# Nitrogen regulatory protein P-II 1: how mutations in a nanobody change its predicted binding

Target, nitrogen regulatory protein P-II 1: MKKIEAIIKPFKLDDVREALADINITGMTVTEVKGFGRQKGHTELYRGAEYMVDFLPKVKLEIVVGDELVERCVEAIMKTAQTGRIGDGKIFVFEVERVIRIRTGEEDEDAI

Starting nanobody, the first parent sequence, with residues counted straight along the chain: EVQLVESGGGLVQAGGSLRLSCVASGITISSNQLAWYRQPPGNERDWVATIDDGKLYYADSVKGRFTVSRDNAKNTLYLQMNSLEPEDTATYYCWDSDTNIWGQGTLVTVSS

The predicted pose of the binder on its target:
């Protein structure tokens, strides 16, 4: 089992969610986050913009899938979240030792 | 010098309309990924709308009421806001995500 964590642009969330639903991935957690973006002329150098922001709005999407679905999920996320511009984000894939559904006590493949 | 300057904010009654403008200087925004964000009093900045590669994206809270557009000849991004509600009261910011440049904001106050 793998956990997929994708940091994406906020406006791409609906497209990504739809693409994952099309491959029957419907269980997901979404968190509003901020990512550090590349800066040109740090805020101290641009005095006329006192509210300049170092961090950028992003969305973190988290899913847990069986190993056989990982590549399909990664491809679906990439194709729909990609704009070709700086800040398109990253996908992280983690090994998951255990999954437990809180309501039922179902474990691992039965809990996803 | 690269700047985004918002204008068109003001006091409006519920049910009313406003058009916000964001004029860019020092960059050409014709193909850039551009967004409107808003910060309600005492709250964090929320995504409102994005234009990317001719596609338009909206937060659920503004769909059908707000329209984002771009006039390339004027190097200007617009937000047409219709059917305004008191919950739309916020400072509205223009953002160019390609350059990570924010405007100074324009205040919109919607009275009941």
């Amino acid at each position: 089992m793998k956990k997929i964590e994708a940091i994406i642009k906020p406006f791409k969330l609906d497209d990504v969610r739809e693409a994952l639903a099309d491959i029957n991935i419907t269980g997901m957690t979404v968190t509003e986050v901020k990512g550090f973006g590349r800066q040109k002329g740090h805020t101290e150098l641009y005095r006329g913009a006192e509210y300049m922001v170092d961090f950028l709005p992003k969305v973190k999407l988290e899913i847990v899938v069986g190993d056989e679905l990982v590549e399909r999920c990664v491809e679906a996320i990439m194709k729909t979240a990609q704009t070709g511009r700086i800040g398109d984000g990253k996908i992280f894939v983690f090994e998951v030792e255990r999954v437990i559904r809180i309501r039922t006590g179902e474990e691992d493949e039965d809990a996803i | 010098e690269v700047q985004l300057v918002e204008s068109g904010g003001g006091l409006v009654q519920a049910g009313g309309s406003l058009r916000l403008s964001c004029v860019a200087s020092g960059i050409t925004i014709s193909s850039n990924q551009l967004a409107w964000y808003r910060q309600p009093p005492g709250n964090e900045r929320d995504w409102v709308a994005t234009i990317d590669d001719g596609k338009l994206y909206y937060a659920d809270s503004v769909k059908g009421r707000f329209t984002v557009s771009r006039d390339n000849a004027k190097n200007t991004l617009y937000l047409q806001m219709n059917s305004l509600e008191p919950e739309d009261t916020a400072t509205y910011y223009c953002w160019d995500s390609d350059t990570n440049i924010w405007g100074q904001g324009t205040l919109v106050t919607v009275s009941s």

All structures and effects described here are computed, not measured in experiments.

## p.Thr50Ser + p.Asn100Leu

Problem: Thr50 lies in CDR2 of the binder and Asn100 in CDR3. What happens when p.Thr50Ser and p.Asn100Leu are made together?

Solution: Predicted affinity falls sharply, and the parent sequence stays as it was. In the parent, the binder's Thr50 rests against target Phe11, and its Asn100 against target Leu56. With both mutations, the model finds no reliable placement on the target, so the new contacts can't be read. Serine is smaller than threonine and leucine gives up asparagine's polarity, but the pair doesn't show which change does the harm.

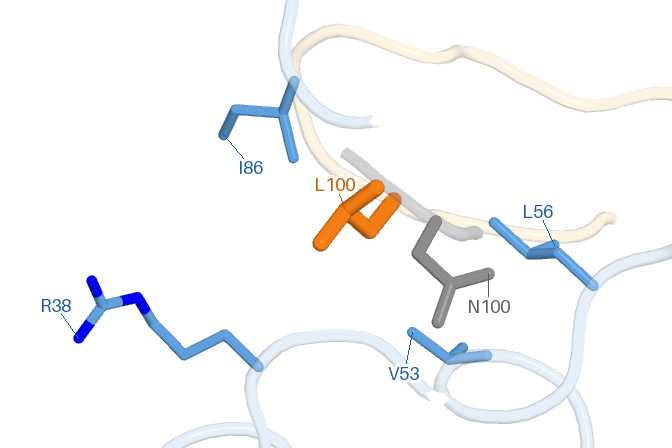
Close-up of p.Asn100Leu, with the old side chain in gray, the new one in orange and target residues Arg38, Val53, Leu56 and Ile86 in blue. Only one of the repeated predictions is pictured each time, with dashes for its possible hydrogen bonds; a bond that most other predictions lack is treated as absent in the text.

## p.Thr50Leu

Problem: Is a larger, fully hydrophobic side chain at CDR2 position 50 expected to help or hurt?

Solution: p.Thr50Leu is expected to hurt badly, and the parent sequence is kept. Thr50 sits against target Phe11, a helix residue, and the leucine variant gives no dependable pose. This mutation is made alone, so the loss belongs to it. Leucine is bulkier than threonine and has no hydroxyl group; perhaps there is little spare room beside Phe11, even for a greasy side chain.

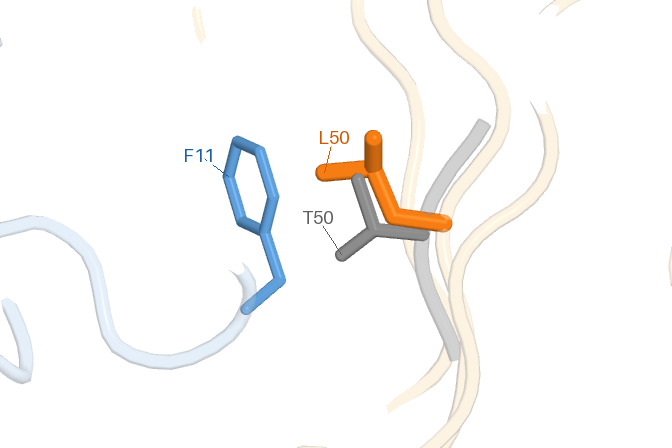
Close-up of p.Thr50Leu beside target Phe11.

## p.Asn100Gln

Problem: Glutamine keeps the amide of asparagine on a longer side chain. How does p.Asn100Gln, in CDR3, affect the predicted binding?

Solution: Predicted affinity rises, and this step gives the new parent sequence. Asn100 touches target Leu56, whereas Gln100 lies against target Gln39 and Ile86. The whole pose shifts as well. The binder's Arg45 gains a backbone hydrogen bond to target Lys34, and the side chain of its Ser97 gains one to the backbone of target Ile86, while Asp52 loses its salt bridge with target Arg85. The longer, still polar side chain probably suits a neighborhood that is part polar, part hydrophobic.

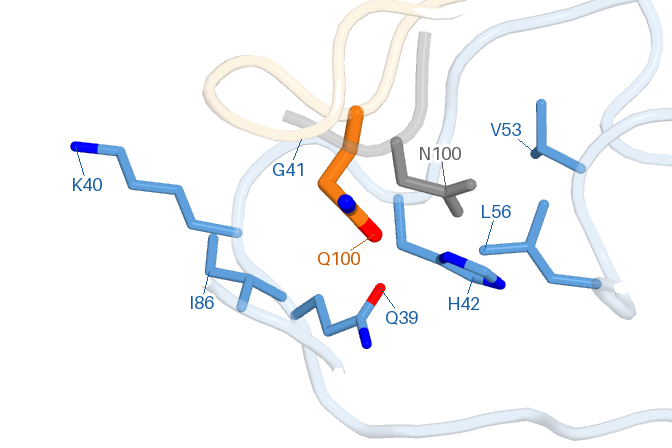
Close-up of p.Asn100Gln, with target residues Gln39, Lys40, Gly41, His42, Val53, Leu56 and Ile86 drawn.

## p.Asp52Phe + p.Ser97Phe

Problem: Can two aromatic rings, one in CDR2 at position 52 and one in CDR3 at position 97, improve on the parent sequence?

Solution: Together they leave predicted affinity about level, so neither is carried forward. Phe52 still touches target Phe11 and adds contacts with Thr83 and Arg85. Phe97 gives up the hydrogen bond that Ser97 makes to the backbone of target Ile86 and leans on target Lys9 and Phe11 instead. Elsewhere, the binder's Ser31 loses its backbone hydrogen bond to Arg85, and Gln33 loses its contacts with Lys9 and Phe11. The added aromatic contact may simply be paid for in lost polar contact.

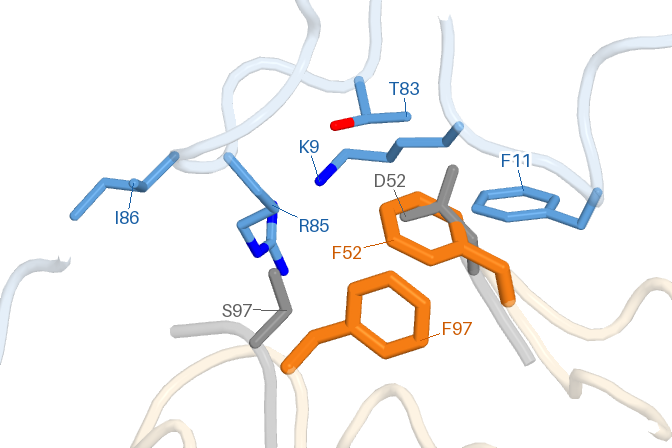
Close-up of p.Asp52Phe + p.Ser97Phe, with target residues Lys9, Phe11, Thr83, Arg85 and Ile86 drawn.

## p.Lys55Arg

Problem: Lys55 is a CDR2 residue with no steady contact to the target. Does swapping one positive charge for another change anything?

Solution: Hardly: p.Lys55Arg is expected to bind about as well as the parent sequence, which stays in place. Arg55 forms a salt bridge with target Asp15 but also comes near target Lys12, which carries the same charge. Attraction to one and repulsion from the other may roughly cancel.

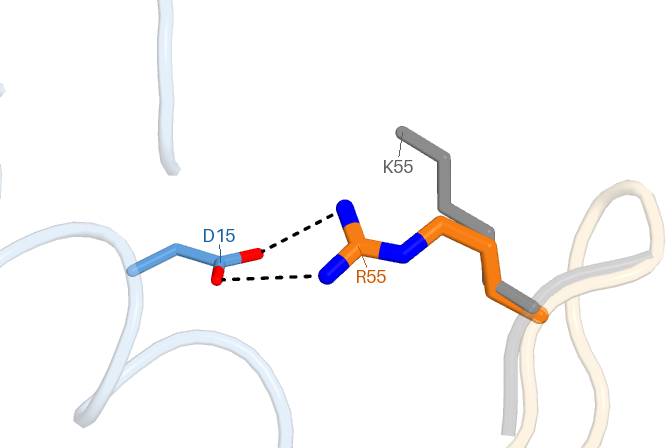
Close-up of p.Lys55Arg near target Asp15.

## p.Asp52Leu + p.Asp98Met

Problem: What if two acidic residues, Asp52 in CDR2 and Asp98 in CDR3, both become hydrophobic?

Solution: The double mutant is expected to be a much weaker binder, and the parent sequence is retained. Asp52 touches target Phe11, while Asp98 lies against target Arg85 and forms a salt bridge with it. The variant has no trustworthy pose. Losing negative charge opposite an arginine is a plausible cause, though the two mutations can't be separated here.

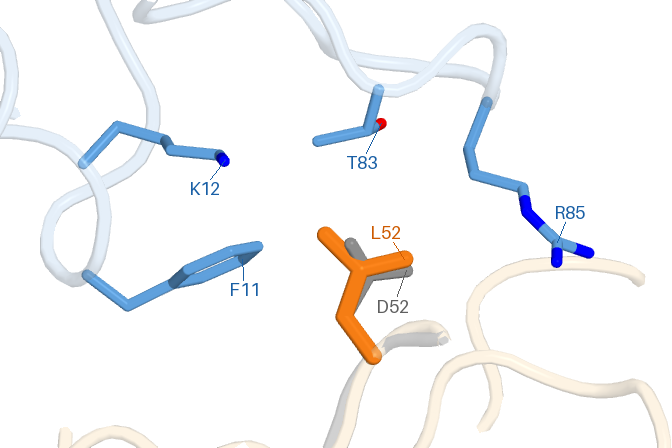
Close-up of p.Asp52Leu, the variant laid onto the earlier design's pose, with target residues Phe11, Lys12, Thr83 and Arg85 drawn.

## p.Tyr57Ile + p.Ile101Lys

Problem: Tyr57 belongs to CDR2 and Ile101 to CDR3. How does the pair p.Tyr57Ile and p.Ile101Lys fare?

Solution: Predicted affinity falls, so neither mutation is kept. Tyr57 touches target Phe11 and hydrogen-bonds to target Lys12; Ile57 keeps only the Phe11 contact. Position 101 has no steady target contact before or after. The binder's Lys55 gains a salt bridge with target Asp15, but Ser97 loses its hydrogen bond to the backbone of Ile86. Isoleucine has neither the ring nor the hydroxyl of tyrosine, which may explain part of the loss, although a contribution from Lys101 can't be excluded.

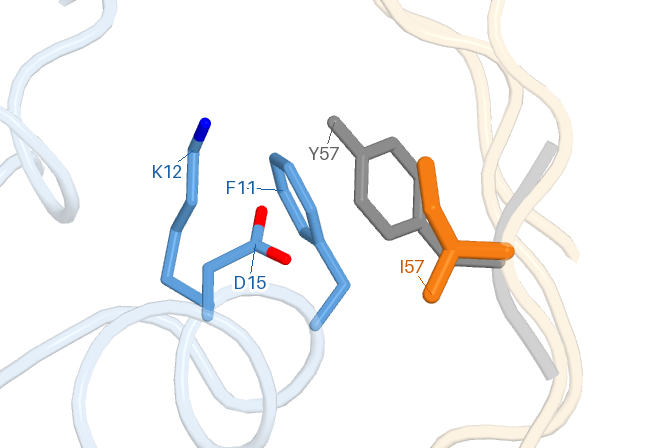
Close-up of p.Tyr57Ile, with target residues Phe11, Lys12 and Asp15 drawn.

## p.Ser97Asn + p.Asp98Glu

Problem: Two neighbors in CDR3 change conservatively, one polar residue for another and one acid for another. Does p.Ser97Asn with p.Asp98Glu matter?

Solution: It does: the pair is expected to be a stronger binder and becomes the new parent sequence. Yet the listed contacts look unchanged. Asn97, like Ser97, hydrogen-bonds through its side chain to the backbone of target Ile86. Glu98, like Asp98, touches target Arg85 and keeps the salt bridge. The contacts therefore show what is preserved, not why the prediction improves, and the gain can't be assigned to either mutation.

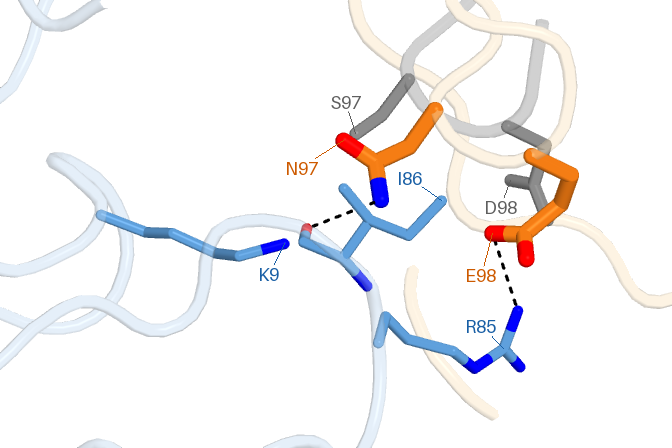
Close-up of p.Ser97Asn + p.Asp98Glu, with target residues Lys9, Arg85 and Ile86 drawn.

## p.Thr50Ile + p.Asp52Tyr

Problem: Can CDR2 take a branched hydrophobic residue at position 50 together with a large aromatic one at position 52?

Solution: The combination is expected to hurt severely, and the parent sequence stands. Thr50 touches target Phe11, and Asp52 touches target Phe11 and Thr83. With both replaced, no convincing pose emerges. Both new side chains are bulkier than the old ones, so crowding around Phe11 is a reasonable guess, but the blame can't be divided.

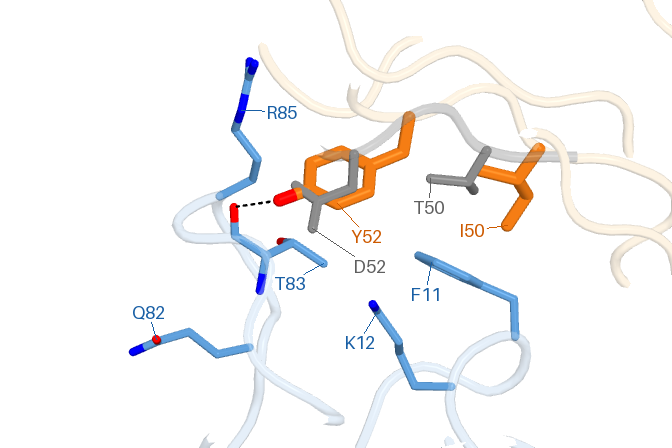
Close-up of p.Thr50Ile + p.Asp52Tyr, with target residues Phe11, Lys12, Gln82, Thr83 and Arg85 drawn.

## p.Asn97His

Problem: Histidine can also hydrogen-bond, and it brings a ring. What does p.Asn97His do in CDR3?

Solution: Predicted affinity drops a long way, so Asn97 stays. On contacts alone this is surprising. His97 keeps the side-chain hydrogen bond to the backbone of target Ile86 and adds contact with Arg85 and Ile86, while the binder's Asp52 gains a salt bridge with Arg85. Nothing in these contacts accounts for the fall.

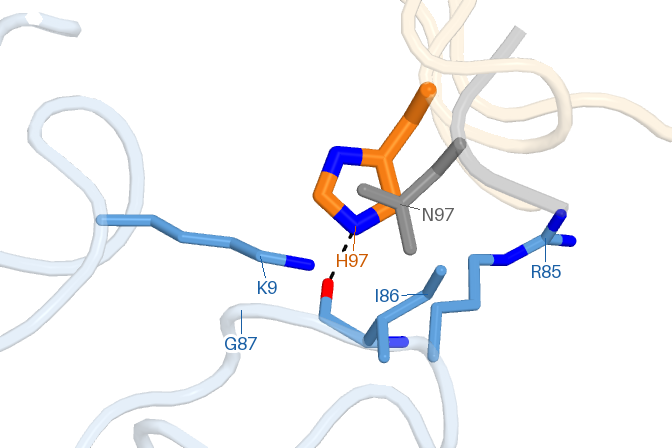
Close-up of p.Asn97His, with target residues Lys9, Arg85, Ile86 and Gly87 drawn.

## p.Gln33Lys + p.Asp52Tyr

Problem: Gln33 sits in CDR1. What follows if it gains a positive charge while Asp52, in CDR2, loses its negative one?

Solution: The result is expected to be a far weaker binder, and the parent sequence is unchanged. Gln33 hydrogen-bonds to target Lys9 and Thr83 and lies against Phe11 and Arg85; Asp52 touches Phe11 and Thr83. The double mutant has no pose worth reading. A lysine placed near target Lys9 and Arg85 would face like charges, a likely problem, but p.Asp52Tyr may contribute too.

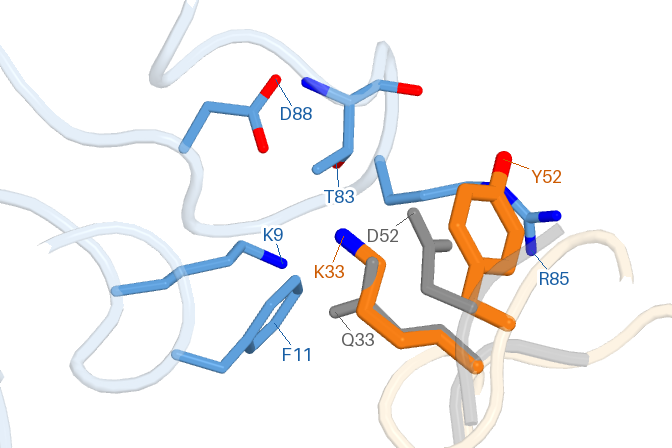
Close-up of p.Gln33Lys + p.Asp52Tyr, the variant laid onto the earlier design's pose, with target residues Lys9, Phe11, Thr83, Arg85 and Asp88 drawn.

## p.Ser31Asn

Problem: Ser31, in CDR1, is exchanged for a larger polar residue. Does p.Ser31Asn shift the prediction?

Solution: Predicted affinity stays about the same, and the parent sequence keeps its serine. Residue 31 makes a hydrogen bond to target Arg85 through its backbone, both before and after. Because the side chain isn't part of that bond, its identity probably matters little here.

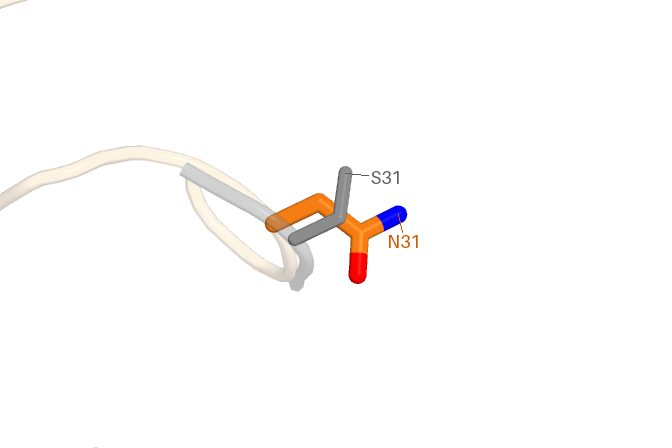
Close-up of p.Ser31Asn, where no target residue is close enough to be drawn.

## p.Asp52Ser

Problem: What does position 52 in CDR2 lose when its acid becomes a small, uncharged serine?

Solution: Very little: p.Asp52Ser is expected to perform on a par with the parent sequence, which is retained. Ser52 keeps the contact with target Phe11 but not the one with Thr83. Nearby, the binder's Asp53 gains a salt bridge with target Arg85, while Glu98 no longer lies against that arginine. These shifts may balance out, and a charge at position 52 doesn't appear essential.

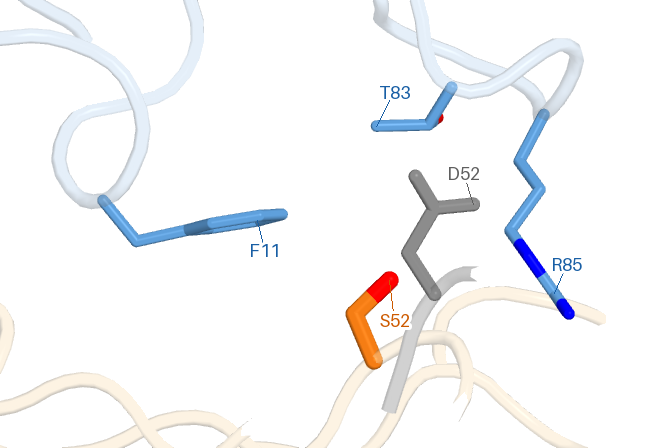
Close-up of p.Asp52Ser, with target residues Phe11, Thr83 and Arg85 drawn.

## p.Thr50Asp + p.Glu98Ile

Problem: Here a negative charge appears in CDR2 at position 50 and another disappears from CDR3 at position 98. What is the effect?

Solution: Predicted affinity collapses, and neither mutation is adopted. Thr50 touches target Phe11; Glu98 touches target Arg85 and forms a salt bridge with it. No believable pose remains. Isoleucine can't form a salt bridge with Arg85, and aspartate is a poor match for a hydrophobic phenylalanine. Either could be at fault, or both.

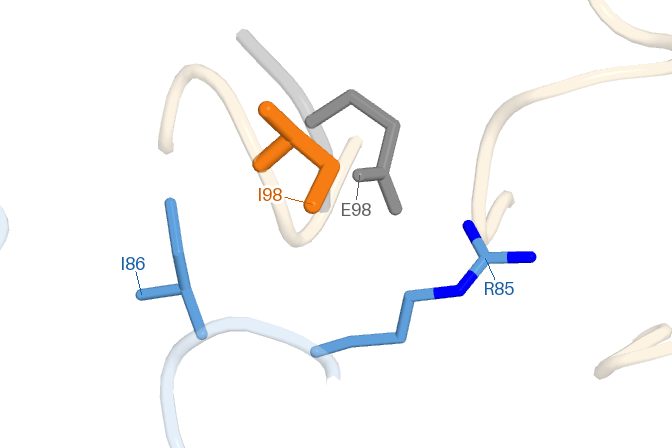
Close-up of p.Glu98Ile, the variant laid onto the earlier design's pose, with target residues Arg85 and Ile86 drawn.

## p.Lys55Arg + p.Glu98Asp

Problem: Both mutations preserve charge, one in CDR2 and one in CDR3. Is p.Lys55Arg with p.Glu98Asp any different from the parent sequence?

Solution: No clear difference is predicted, and the parent sequence remains. Asp98 touches target Arg85 and holds the salt bridge, just as Glu98 does. Arg55, like Lys55, has no steady target contact in this setting. Keeping the negative charge opposite Arg85 probably matters more than the exact length of the acid.

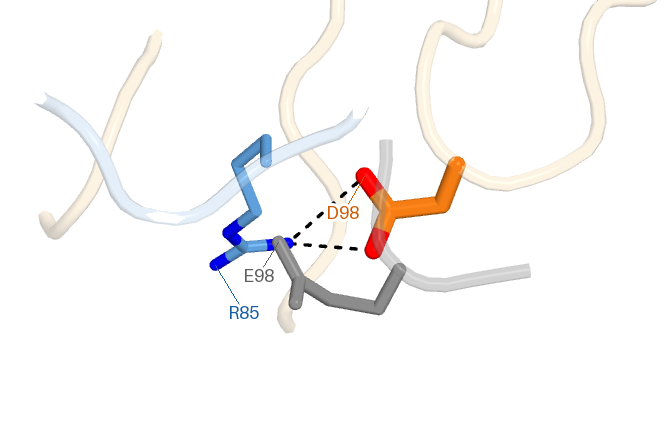
Close-up of p.Glu98Asp beside target Arg85.

## p.Trp95Met

Problem: Trp95 is a large aromatic residue in CDR3. Can flexible, hydrophobic methionine replace it?

Solution: Not without cost: p.Trp95Met is expected to be a weaker binder, and the tryptophan stays. Both residues touch target Leu56, a strand residue, so the contact survives in kind. Methionine is smaller and has no aromatic ring, and it probably covers this hydrophobic spot less fully.

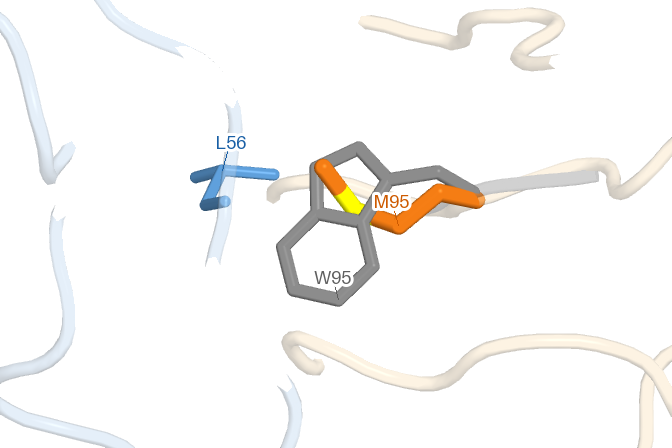
Close-up of p.Trp95Met, the old binder laid onto the new pose, with target Leu56 drawn.

## The best sequence overall

The best design is the starting nanobody with p.Ser97Asn + p.Asp98Glu + p.Asn100Gln. Its predicted affinity is far higher than that of the start.

Final sequence: EVQLVESGGGLVQAGGSLRLSCVASGITISSNQLAWYRQPPGNERDWVATIDDGKLYYADSVKGRFTVSRDNAKNTLYLQMNSLEPEDTATYYCWDNETQIWGQGTLVTVSS

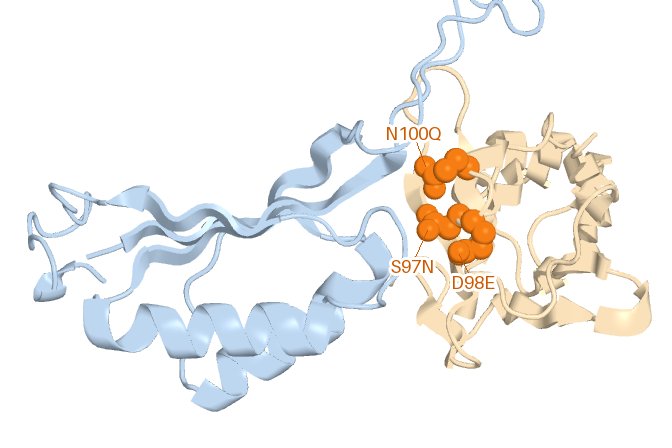
The whole final complex, with the target in pale blue, the binder in pale orange and the side chains that differ from the start as orange spheres.

## What this target wants from a binder

The predictions favor an acid at binder position 98, facing target Arg85. Aspartate and glutamate both keep the salt bridge, while both variants without the charge fare far worse, though always alongside a second mutation.

Position 100 favors glutamine, which meets target Gln39 and Ile86. Position 97 does well with asparagine bonded to the backbone of Ile86; histidine is best avoided there, for reasons the contacts don't reveal.

Around target Phe11, threonine at position 50 is the safe choice. Leucine alone is strongly unfavorable, and every other replacement fails in company. Position 52 is more forgiving, since serine is tolerated. Tyrosine at position 57 and glutamine at position 33 look worth keeping, but their replacements are tested only in pairs.

Tryptophan at position 95 suits hydrophobic Leu56 better than methionine does. Positions 31 and 55 offer little to gain from the swaps tried. Above all, the predictions advise against removing the negative charge opposite Arg85 or adding bulk beside Phe11 at position 50.